User: The target is a DUF222 domain-containing protein from Pseudoclavibacter, possibly just one domain of it.

Target sequence: MSPDIVAARDALHIARLMRAEYLLGVNDAVLTIDDVIRSSRQPARSPLRRIQLRQLLMAQTGTGPKGADLTIERMFDLLELRRPPKRPTIAWLLDERAGGVRLRAFLDARTTSSEPPWPQWPYETTRGKSQ

Starting antibody, numbered sequentially along each chain: VH: EVQLVQSGAEVKKPGASVKVSCKASGYKSTSGAFYWVRQAPGQGLEWIGEIYIRDGYTNFNEKFKSRATLTVDTSTSTAYLELSSLRSEDTAVYYCARLLPFAYWGQGTLVTVSS VL: DIQMTQSPSSLSASVGDRVTITCKASQNIDEFLAWFQQKPGKAPKGLIYSEDKLFSGVPSRFSGSGSGTDFTLTISSLQPEDFATYYCQQDYTLPYTFGQGTKVEIK

Predicted starting complex, target first:
């Protein structure tokens, strides 16, 4: 087997292990789904971006397939999408070309709270805006 | 309440190895990672590496990668750092930690390397 | 590796003072900046993560601000238990790196 094929296979295996560990962290209530979304923005944890939103929602204790699907449908309704993706991922959610509207819709679809997880969610970090 | 309890202080000669343990209690999860950090006397903090509990996946600071071994015993919730080929500059307090960022810290293990 | 540079290296302050510590990253780290407090002979304790979020149980007199490369820890009214060394730390990319520390001393 060529070194290039072996290296690609090992990278895919490591990526799969990372995703599984974070989803189990959510299931064990060690991590929130917001912690996973935030962590996926770190270069070292970019494999997390391939996690499907359905998987992420279902990892939470108490959220089954129906609850996850309803949340995703509500998010799509808020975005007014004519042809929504079949399996939206964290990468789709974080796509900067959407200007943050997908993250906002996902937050709104999940919660009754309107407070963002951090200031200037979803894309801007505060630069000490009131230093 | 999460608690991390580390093994006792060690005195080693240059060229030897040391193995530091870190036992987690008050915490039943079989997921996440143990993180290892050291602090030389009068110095700042230096990340050594991390190990994921469920599958043993590791990331290392390249500085330590050739000499450091991380393991975890899931049945006892205990992580281990082994550092080989010890030098005097490896004299430090070694900490384990959990959760990103490092939210819970062990009490530290002083490793002294002297001839 | 991302270098984290703290200022000042040390400072003297009185109980009740407003204390400001800065941390500069050698490249953009977005909001992936944490602050830790360490007292002599003790392990570090988490204060702030994700630039401005308080760890559970941390008093509200601690606050964080900044983004990108320039970050600030503020203690609004210094208390006797706050005399310690403070470290910033980035978890944007491996290896995780810490600032060199800022010692806050009485007087």
């Amino acid at each position: 087997m060529s070194p290039d094929i072996v290296a690609a296979r090992d990278a895919l295996h490591i990526a799969r292990l990372m995703r599984a560990e974070y989803l189990l962290g959510v299931n064990d209530a060690v991590l929130t789904i917001d912690d996973v979304i935030r962590s996926s923005r770190q270069p070292a944890r970019s494999p997390l971006r391939r996690i499907q939103l359905r998987q992420l929602l279902m990892a939470q204790t108490g959220t089954g397939p129906k609850g996850a699907d309803l949340t995703i449908e509500r998010m799509f309704d808020l975005l007014e999408l004519r042809r929504p993706p079949k399996r939206p991922t964290i990468a789709w959610l974080l796509d900067e070309r959407a200007g943050g509207v997908r993250l906002r819709a996902f937050l709104d679809a999940r919660t009754t709270s309107s407070e963002p997880p951090w200031p200037q969610w979803p894309y801007e970090t505060t630069r000490g805006k009131s230093q | 309440e999460v608690q991390l309890v580390q093994s006792g202080a060690e005195v080693k000669k240059p060229g030897a190895s040391v193995k530091v343990s870190c036992k987690a209690s008050g915490y039943k999860s079989t997921s996440g990672a143990f993180y290892w950090v050291r602090q030389a006397p009068g110095q700042g903090l230096e990340w050594i590496g991390e190990i994921y509990i469920r599958d043993g996946y590791t990331n290392f600071n390249e500085k330590f990668k050739s000499r450091a071994t991380l393991t975890v015993d899931t049945s006892t919730s205990t992580a281990y750092l082994e550092l080989s080929s010890l030098r005097s500059e490896d004299t430090a307090v070694y900490y384990c930690a959990r959760l990103l960022p490092f939210a819970y810290w062990g009490q530290g293990t002083l490793v002294t390397v002297s001839s | 590796d991302i270098q984290m540079t703290q200022s000042p290296s040390s400072l003297s302050a009185s109980v009740g003072d407003r204390v400001t510590i800065t941390c500069k990253a050698s490249q953009n780290i977005d909001e992936f900046l944490a602050w830790f407090q360490q007292k002599p002979g003790k392990a570090p304790k988490g204060l702030i993560y994700s630039e401005d979020k308080l760890f559970s149980g941390v008093p509200s007199r601690f606050s964080g601000s900044g983004s990108g490369t320039d970050f600030t820890l503020t203690i609004s009214s210094l208390q006797p238990e706050d005399f310690a060394t403070y470290y910033c730390q980035q978890d944007y990319t491996l290896p995780y790196t810490f600032g060199q520390g800022t010692k806050v001393e009485i007087k």

All structures and binding effects discussed here are computational predictions, not measurements.

What does heavy Pro101→Ser do?

Advisor: Predicted binding is essentially unchanged. Neither this CDR-H3 variant nor the starting antibody is placed reliably on the target, so there are no contacts to compare, and the start is kept.

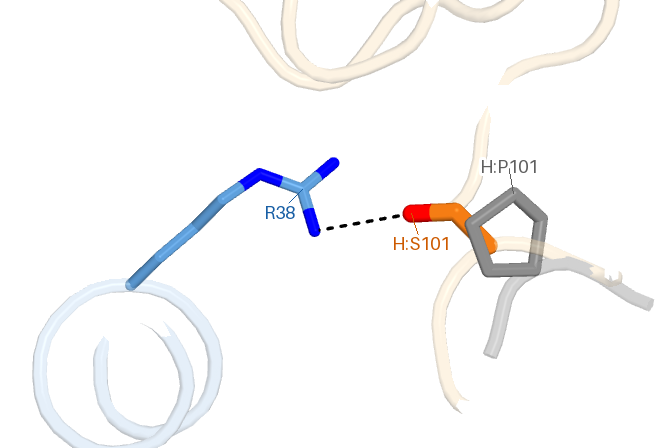
Heavy Pro101→Ser with target Arg38, showing the old side chain in gray, the new one in orange and the target in blue. Throughout, dashed lines are the polar contacts of just the one model drawn; the text follows the consensus of the predictions, so the two can differ.

User: And heavy Asp55→Ser?

Advisor: Predicted binding is far stronger, and a well-defined complex emerges. Ser55, in CDR-H2, rests against target Leu17 and hydrogen-bonds to target Glu21, including through backbone. Aspartate probably brought a negative charge too near that glutamate, whereas serine is neutral and can donate a hydrogen bond. This becomes the best design so far.

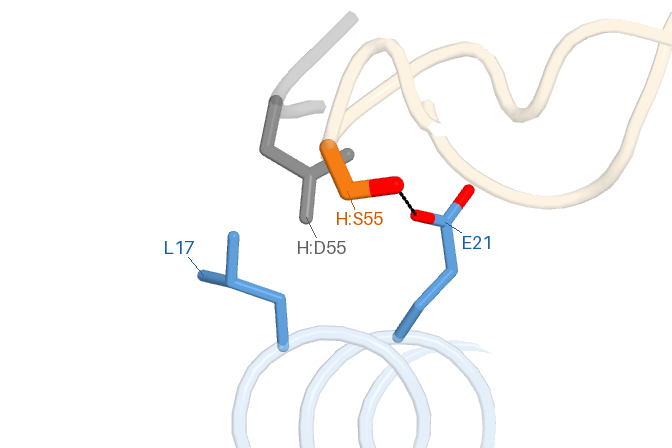
Heavy Asp55→Ser with target Leu17 and Glu21.

User: What about adding heavy Pro101→Gly/light Phe32→Trp?

Advisor: That is a much poorer predicted binder, with no dependable placement, and it is dropped. Pro101 had no consistent target contact, but light Phe32, in CDR-L1, lay against target Arg38, Arg41 and Gln42. Tryptophan may be too large there, or glycine may loosen CDR-H3.

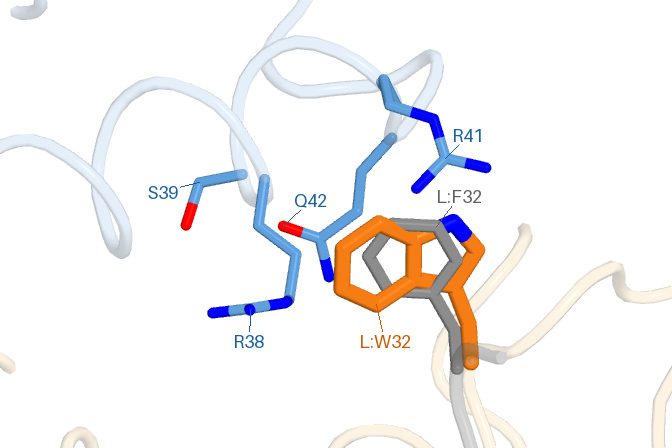
Light Phe32→Trp overlaid on the earlier pose, with target Arg38, Ser39, Arg41 and Gln42.

User: How does heavy Tyr52→His/heavy Tyr57→His/light Phe32→Ile fare?

Advisor: The calculation strongly disfavors it, and the docking becomes uncertain. In CDR-H2, Tyr52 lay against target Glu21 and Tyr22 and hydrogen-bonded to Tyr22 and Arg45, while Tyr57 covered target Ile14 and Met18. Histidines offer less surface, and isoleucine lacks the flat face Phe32 presented to the arginines. Any of these could be responsible.

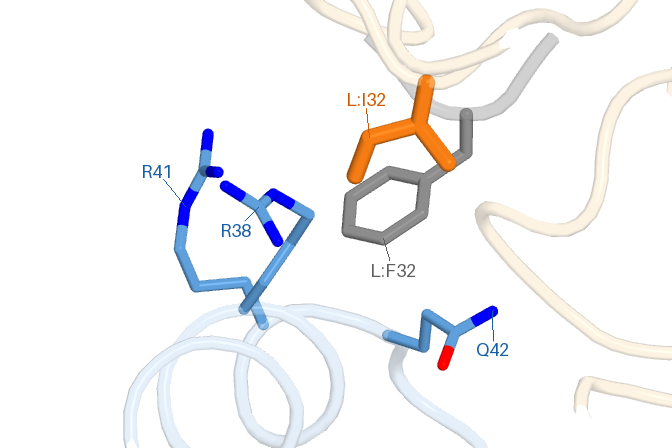
Light Phe32→Ile overlaid on the earlier pose, with target Arg38, Arg41 and Gln42.

User: And heavy Ser31→Lys/heavy Arg54→Asn?

Advisor: These are expected to reduce affinity sharply, again leaving no reliable complex. Ser31, in CDR-H1, skimmed target Glu21, Leu24, Gly25 and Asp28. Arg54 met Glu21 and Leu24, with a backbone hydrogen bond to Glu21. Lysine might not fit so near the target helix despite the acidic neighbors, though its effect can't be separated from the asparagine's.

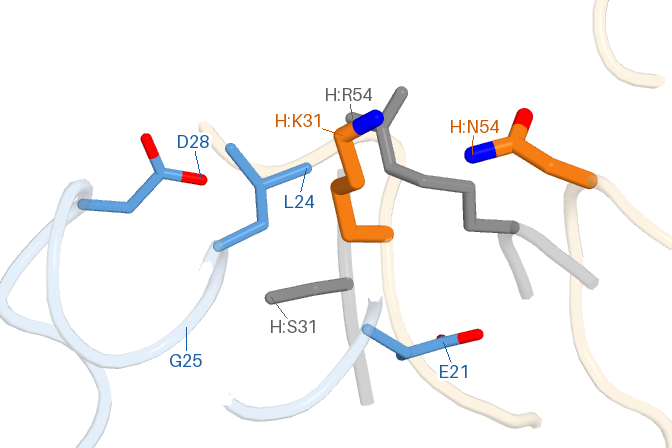
Heavy Ser31→Lys/Arg54→Asn overlaid on the earlier pose, with target Glu21, Leu24, Gly25 and Asp28.

User: What happens with heavy Ile53→Thr/heavy Arg54→Val?

Advisor: Predicted binding is stronger. Both CDR-H2 positions keep their backbone hydrogen bonds to target Glu21, and the Thr53 hydroxyl adds its own, a plausible source of the gain. Val54 gives up target Leu24 but still touches Glu21, so a positive charge seems unnecessary here. Both mutations carry forward.

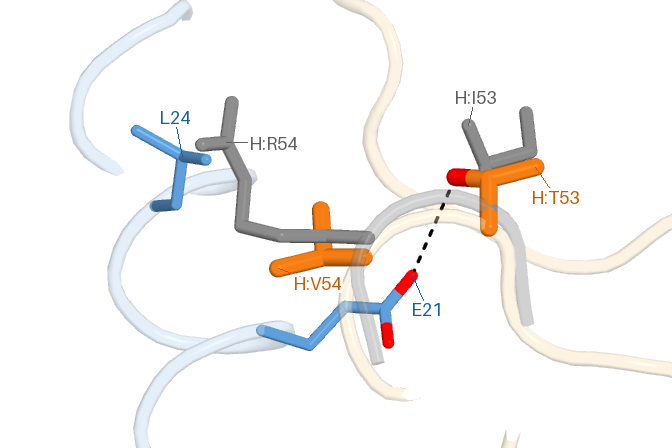
Heavy Ile53→Thr/Arg54→Val with target Glu21 and Leu24.

User: Next, heavy Tyr52→Phe/heavy Leu100→Glu?

Advisor: This is a better predicted binder and becomes the best design so far. Leu100, in CDR-H3, had no lasting target contact. Glu100 forms a salt bridge with target Arg45 and hydrogen-bonds to target Tyr22 and Ser39. Phe52 loses the hydroxyl's bond to Arg45 but nestles among target Met18, Glu21, Tyr22 and Arg45, and light Thr93 now reaches target Pro43. The acid may be a better partner for Arg45 than the hydroxyl was.

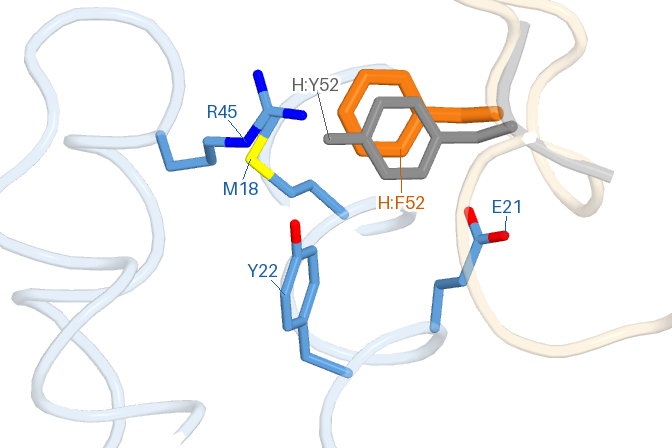
Heavy Tyr52→Phe with target Met18, Glu21, Tyr22 and Arg45.

User: What about heavy Gly32→Asn/light Tyr92→Ser?

Advisor: The calculation disfavors the pair. Asn32 keeps glycine's backbone hydrogen bond to target Glu21 and adds contact with target Leu31. In CDR-L3, however, Ser92 only grazes target Gln42 and Pro43, where tyrosine sat against the proline, and light Thr93 loses Pro43 too. Either reduced coverage of that loop or strain from replacing glycine could explain the decline.

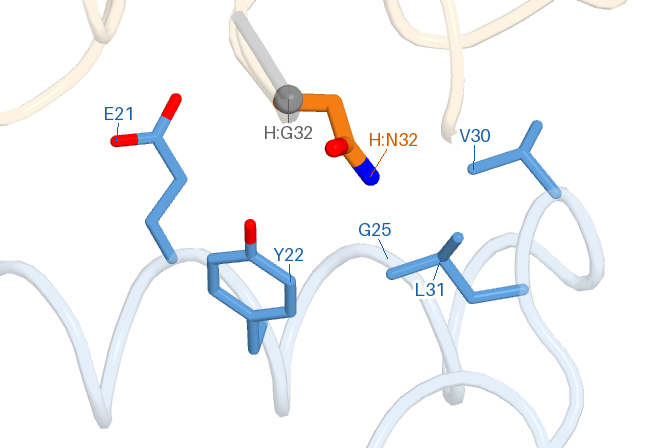
Heavy Gly32→Asn with target Glu21, Tyr22, Gly25, Val30 and Leu31.

User: And heavy Phe52→Tyr/light Phe32→Arg/light Asp91→Arg?

Advisor: Predicted binding is far weaker, with no trustworthy arrangement. Light Asp91 had a salt bridge with target Arg38 and a backbone hydrogen bond to target Gln42, and Phe32 lay against Arg38 and Arg41. Arginines in their place would probably repel this basic patch. Tyr52 is a less likely cause, since earlier designs docked with it.

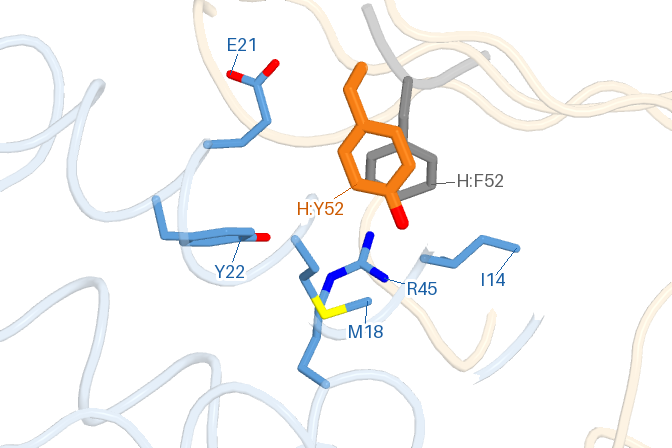
Heavy Phe52→Tyr with target Ile14, Met18, Glu21, Tyr22 and Arg45.

User: How about heavy Lys28→Arg/light Ser50→Arg/light Tyr96→Asp?

Advisor: It is a poorer predicted binder. Heavy Arg28 loses lysine's contact with target Asp28. Light Ser50, in CDR-L2, hydrogen-bonded to target Arg38, whereas Arg50 puts a like charge against it. Light Asp96 loses tyrosine's hydrogen bonds to target Gln42 and Arg45. Elsewhere, heavy Ser55 regains bonds to target Glu21, but heavy Glu100 loses its bond to target Tyr22. Repulsion may be just one of several costs.

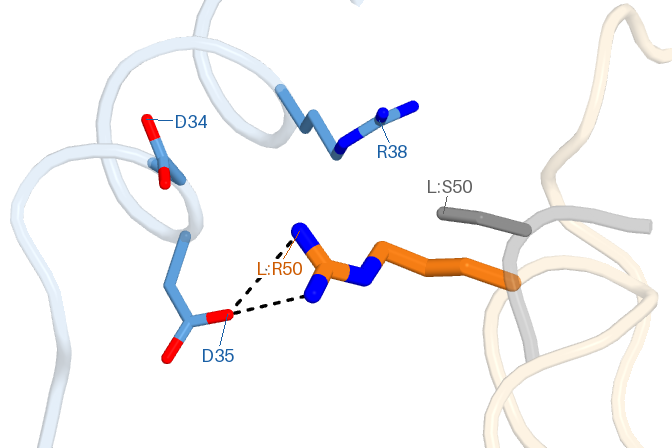
Light Ser50→Arg with target Asp34, Asp35 and Arg38.

User: What does heavy Phe52→Asp/heavy Thr53→Val/light Thr93→Tyr do?

Advisor: It is expected to reduce affinity greatly. Asp52 touches only target Glu21, abandoning Met18, Tyr22 and Arg45. Val53 keeps the backbone bond to Glu21 but has no hydroxyl to offer. Light Tyr93 meets target Pro43 just as threonine did, which points toward the heavy mutations.

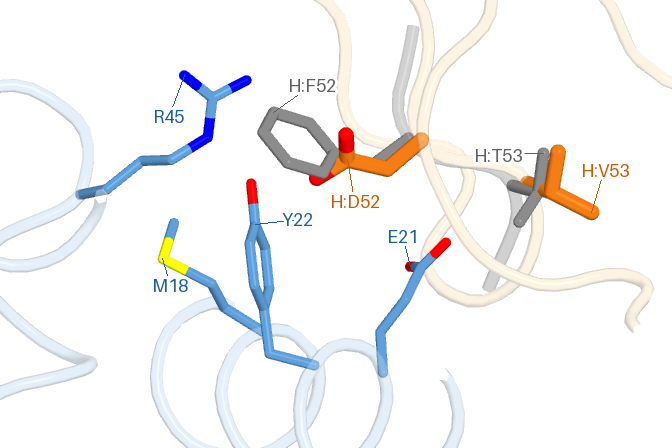
Heavy Phe52→Asp/Thr53→Val with target Met18, Glu21, Tyr22 and Arg45.

User: And heavy Phe52→Asp alone?

Advisor: Predicted binding is again far weaker, so this mutation suffices for a large loss. The ring's contacts vanish, a negative charge sits beside target Glu21, and light Thr93 slips off target Pro43. Lost packing and repulsion probably both matter. The best design so far keeps Phe52.

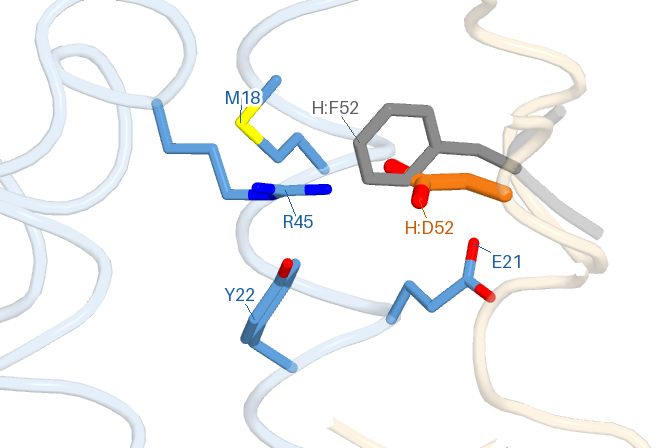
Heavy Phe52→Asp with target Met18, Glu21, Tyr22 and Arg45.

User: What about heavy Ala33→Leu?

Advisor: The calculation is about neutral on it. Alanine, in CDR-H1, brushed target Glu21, while leucine leans on target Tyr22. There seems to be room for the larger side chain but no clear reward, so Ala33 stays.

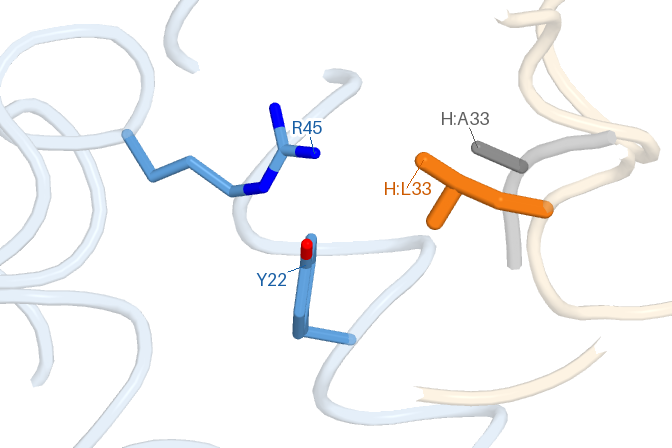
Heavy Ala33→Leu with target Tyr22 and Arg45.

User: And heavy Tyr57→Asp/light Glu31→Asp/light Tyr96→Trp?

Advisor: The calculation favors this design, making it the best design so far. Heavy Asp57 still touches target Ile14, and light Asp31 preserves the salt bridge to target Arg41. Light Trp96 only skims target Gln42 and Arg45, to which tyrosine hydrogen-bonded. Heavy Phe52 also loses target Met18, and light Thr93 loses target Pro43. These contacts don't explain the gain.

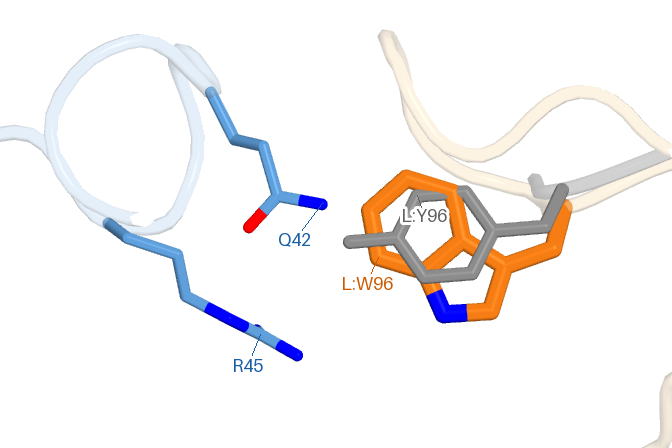
Light Tyr96→Trp with target Gln42 and Arg45.

User: How does light Tyr92→Leu compare?

Advisor: Predicted binding is about the same, and the tyrosine stays. Leucine trades firm contact with target Pro43 for glancing contact with Arg41, Gln42 and Pro43, suggesting that a ring is not essential here.

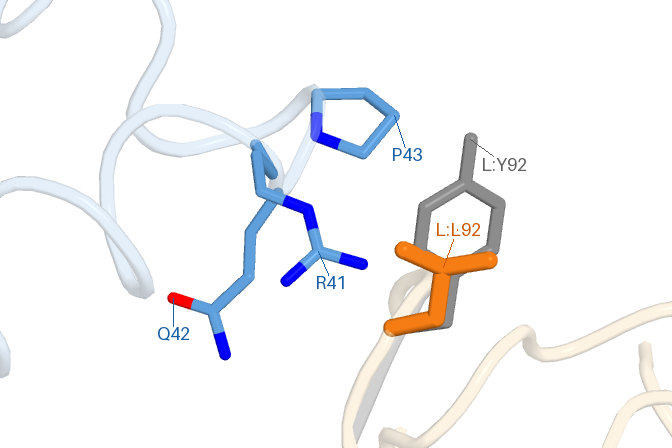
Light Tyr92→Leu with target Arg41, Gln42 and Pro43.

User: What about heavy Ala33→Leu/heavy Asp57→Tyr?

Advisor: Affinity is expected to change little, so neither is adopted. Leu33 lightly touches target Tyr22 and Arg45 instead of Glu21, and Tyr57 meets target Ile14 as aspartate did. Heavy Phe52 recovers target Met18, while heavy Thr53 loses its side-chain bond to Glu21. Since Leu33 was neutral before, position 57 appears to accept either residue.

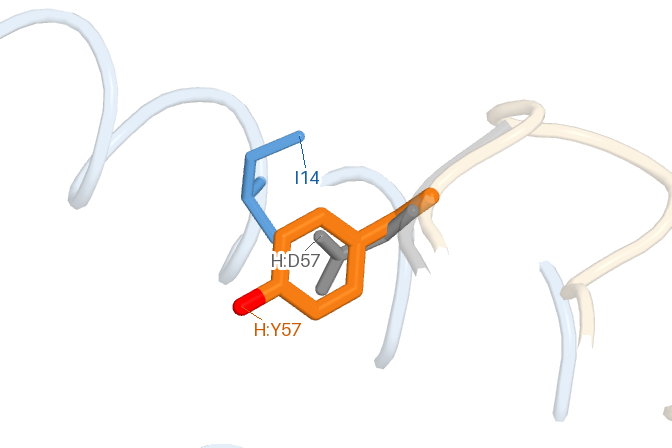
Heavy Asp57→Tyr with target Ile14.

User: And heavy Phe52→Tyr/heavy Glu100→Pro?

Advisor: That is a poorer predicted binder. Tyr52 hydrogen-bonds to target Tyr22 and Arg45, but Pro100 merely grazes target Val30 and Leu31, giving up glutamate's salt bridge to Arg45 and its bonds to Tyr22 and Ser39. The hydroxyl apparently cannot make up for the acid, though proline may also reshape the loop.

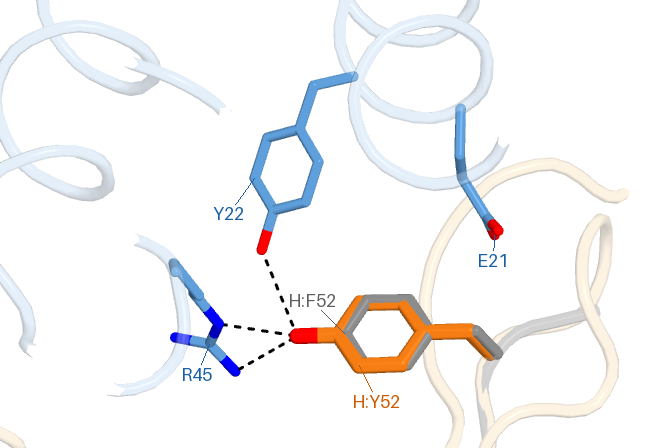
Heavy Phe52→Tyr, with the old binder overlaid on the new pose, and target Glu21, Tyr22 and Arg45.

User: Which design is best overall, and what does this target want?

Advisor: The best carries heavy Tyr52→Phe/Ile53→Thr/Arg54→Val/Asp55→Ser/Tyr57→Asp/Leu100→Glu and light Glu31→Asp/Tyr96→Trp. It is a far better predicted binder than the start, with a confidently modelled interface.

Its sequence: VH: EVQLVQSGAEVKKPGASVKVSCKASGYKSTSGAFYWVRQAPGQGLEWIGEIFTVSGDTNFNEKFKSRATLTVDTSTSTAYLELSSLRSEDTAVYYCARLEPFAYWGQGTLVTVSS VL: DIQMTQSPSSLSASVGDRVTITCKASQNIDDFLAWFQQKPGKAPKGLIYSEDKLFSGVPSRFSGSGSGTDFTLTISSLQPEDFATYYCQQDYTLPWTFGQGTKVEIK

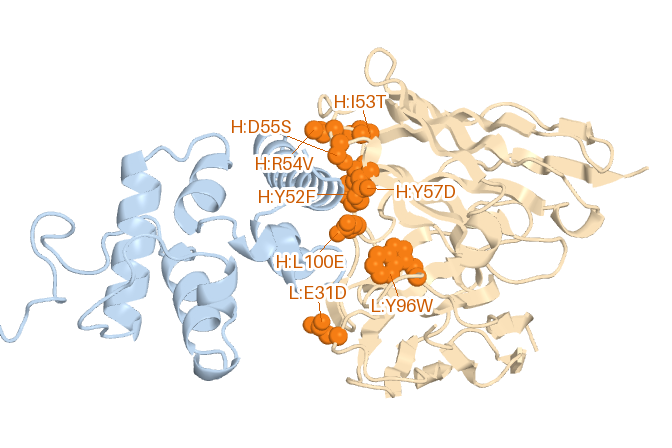
The final complex, with the target in pale blue, the binder in pale orange and side chains that differ from the start as orange spheres.

Around target Glu21, the predictions favor neutral hydrogen-bond donors: the backbone at heavy 32, 53 and 54, and the hydroxyl of Thr53. They also favor serine at heavy 55 and an aromatic ring at heavy 52, against target Tyr22 and Arg45. Aspartate at either 52 or 55 is strongly disfavored, the clearest lesson from single mutations.

Toward the target's arginines, the favored designs present acids: heavy Glu50 and Glu100 to Arg45, light Asp30 and Asp31 to Arg41, and light Asp91 to Arg38. They also keep light Phe32 and Ser50 beside Arg38. Designs that replace Phe32 or put arginine near this patch all fare worse in the calculation, though each carries several mutations.

Heavy 33 and 57 and light 92 look more tolerant. Overall, the predictions favor keeping the ring at heavy 52, directing negative charge at the arginines and keeping it away from Glu21.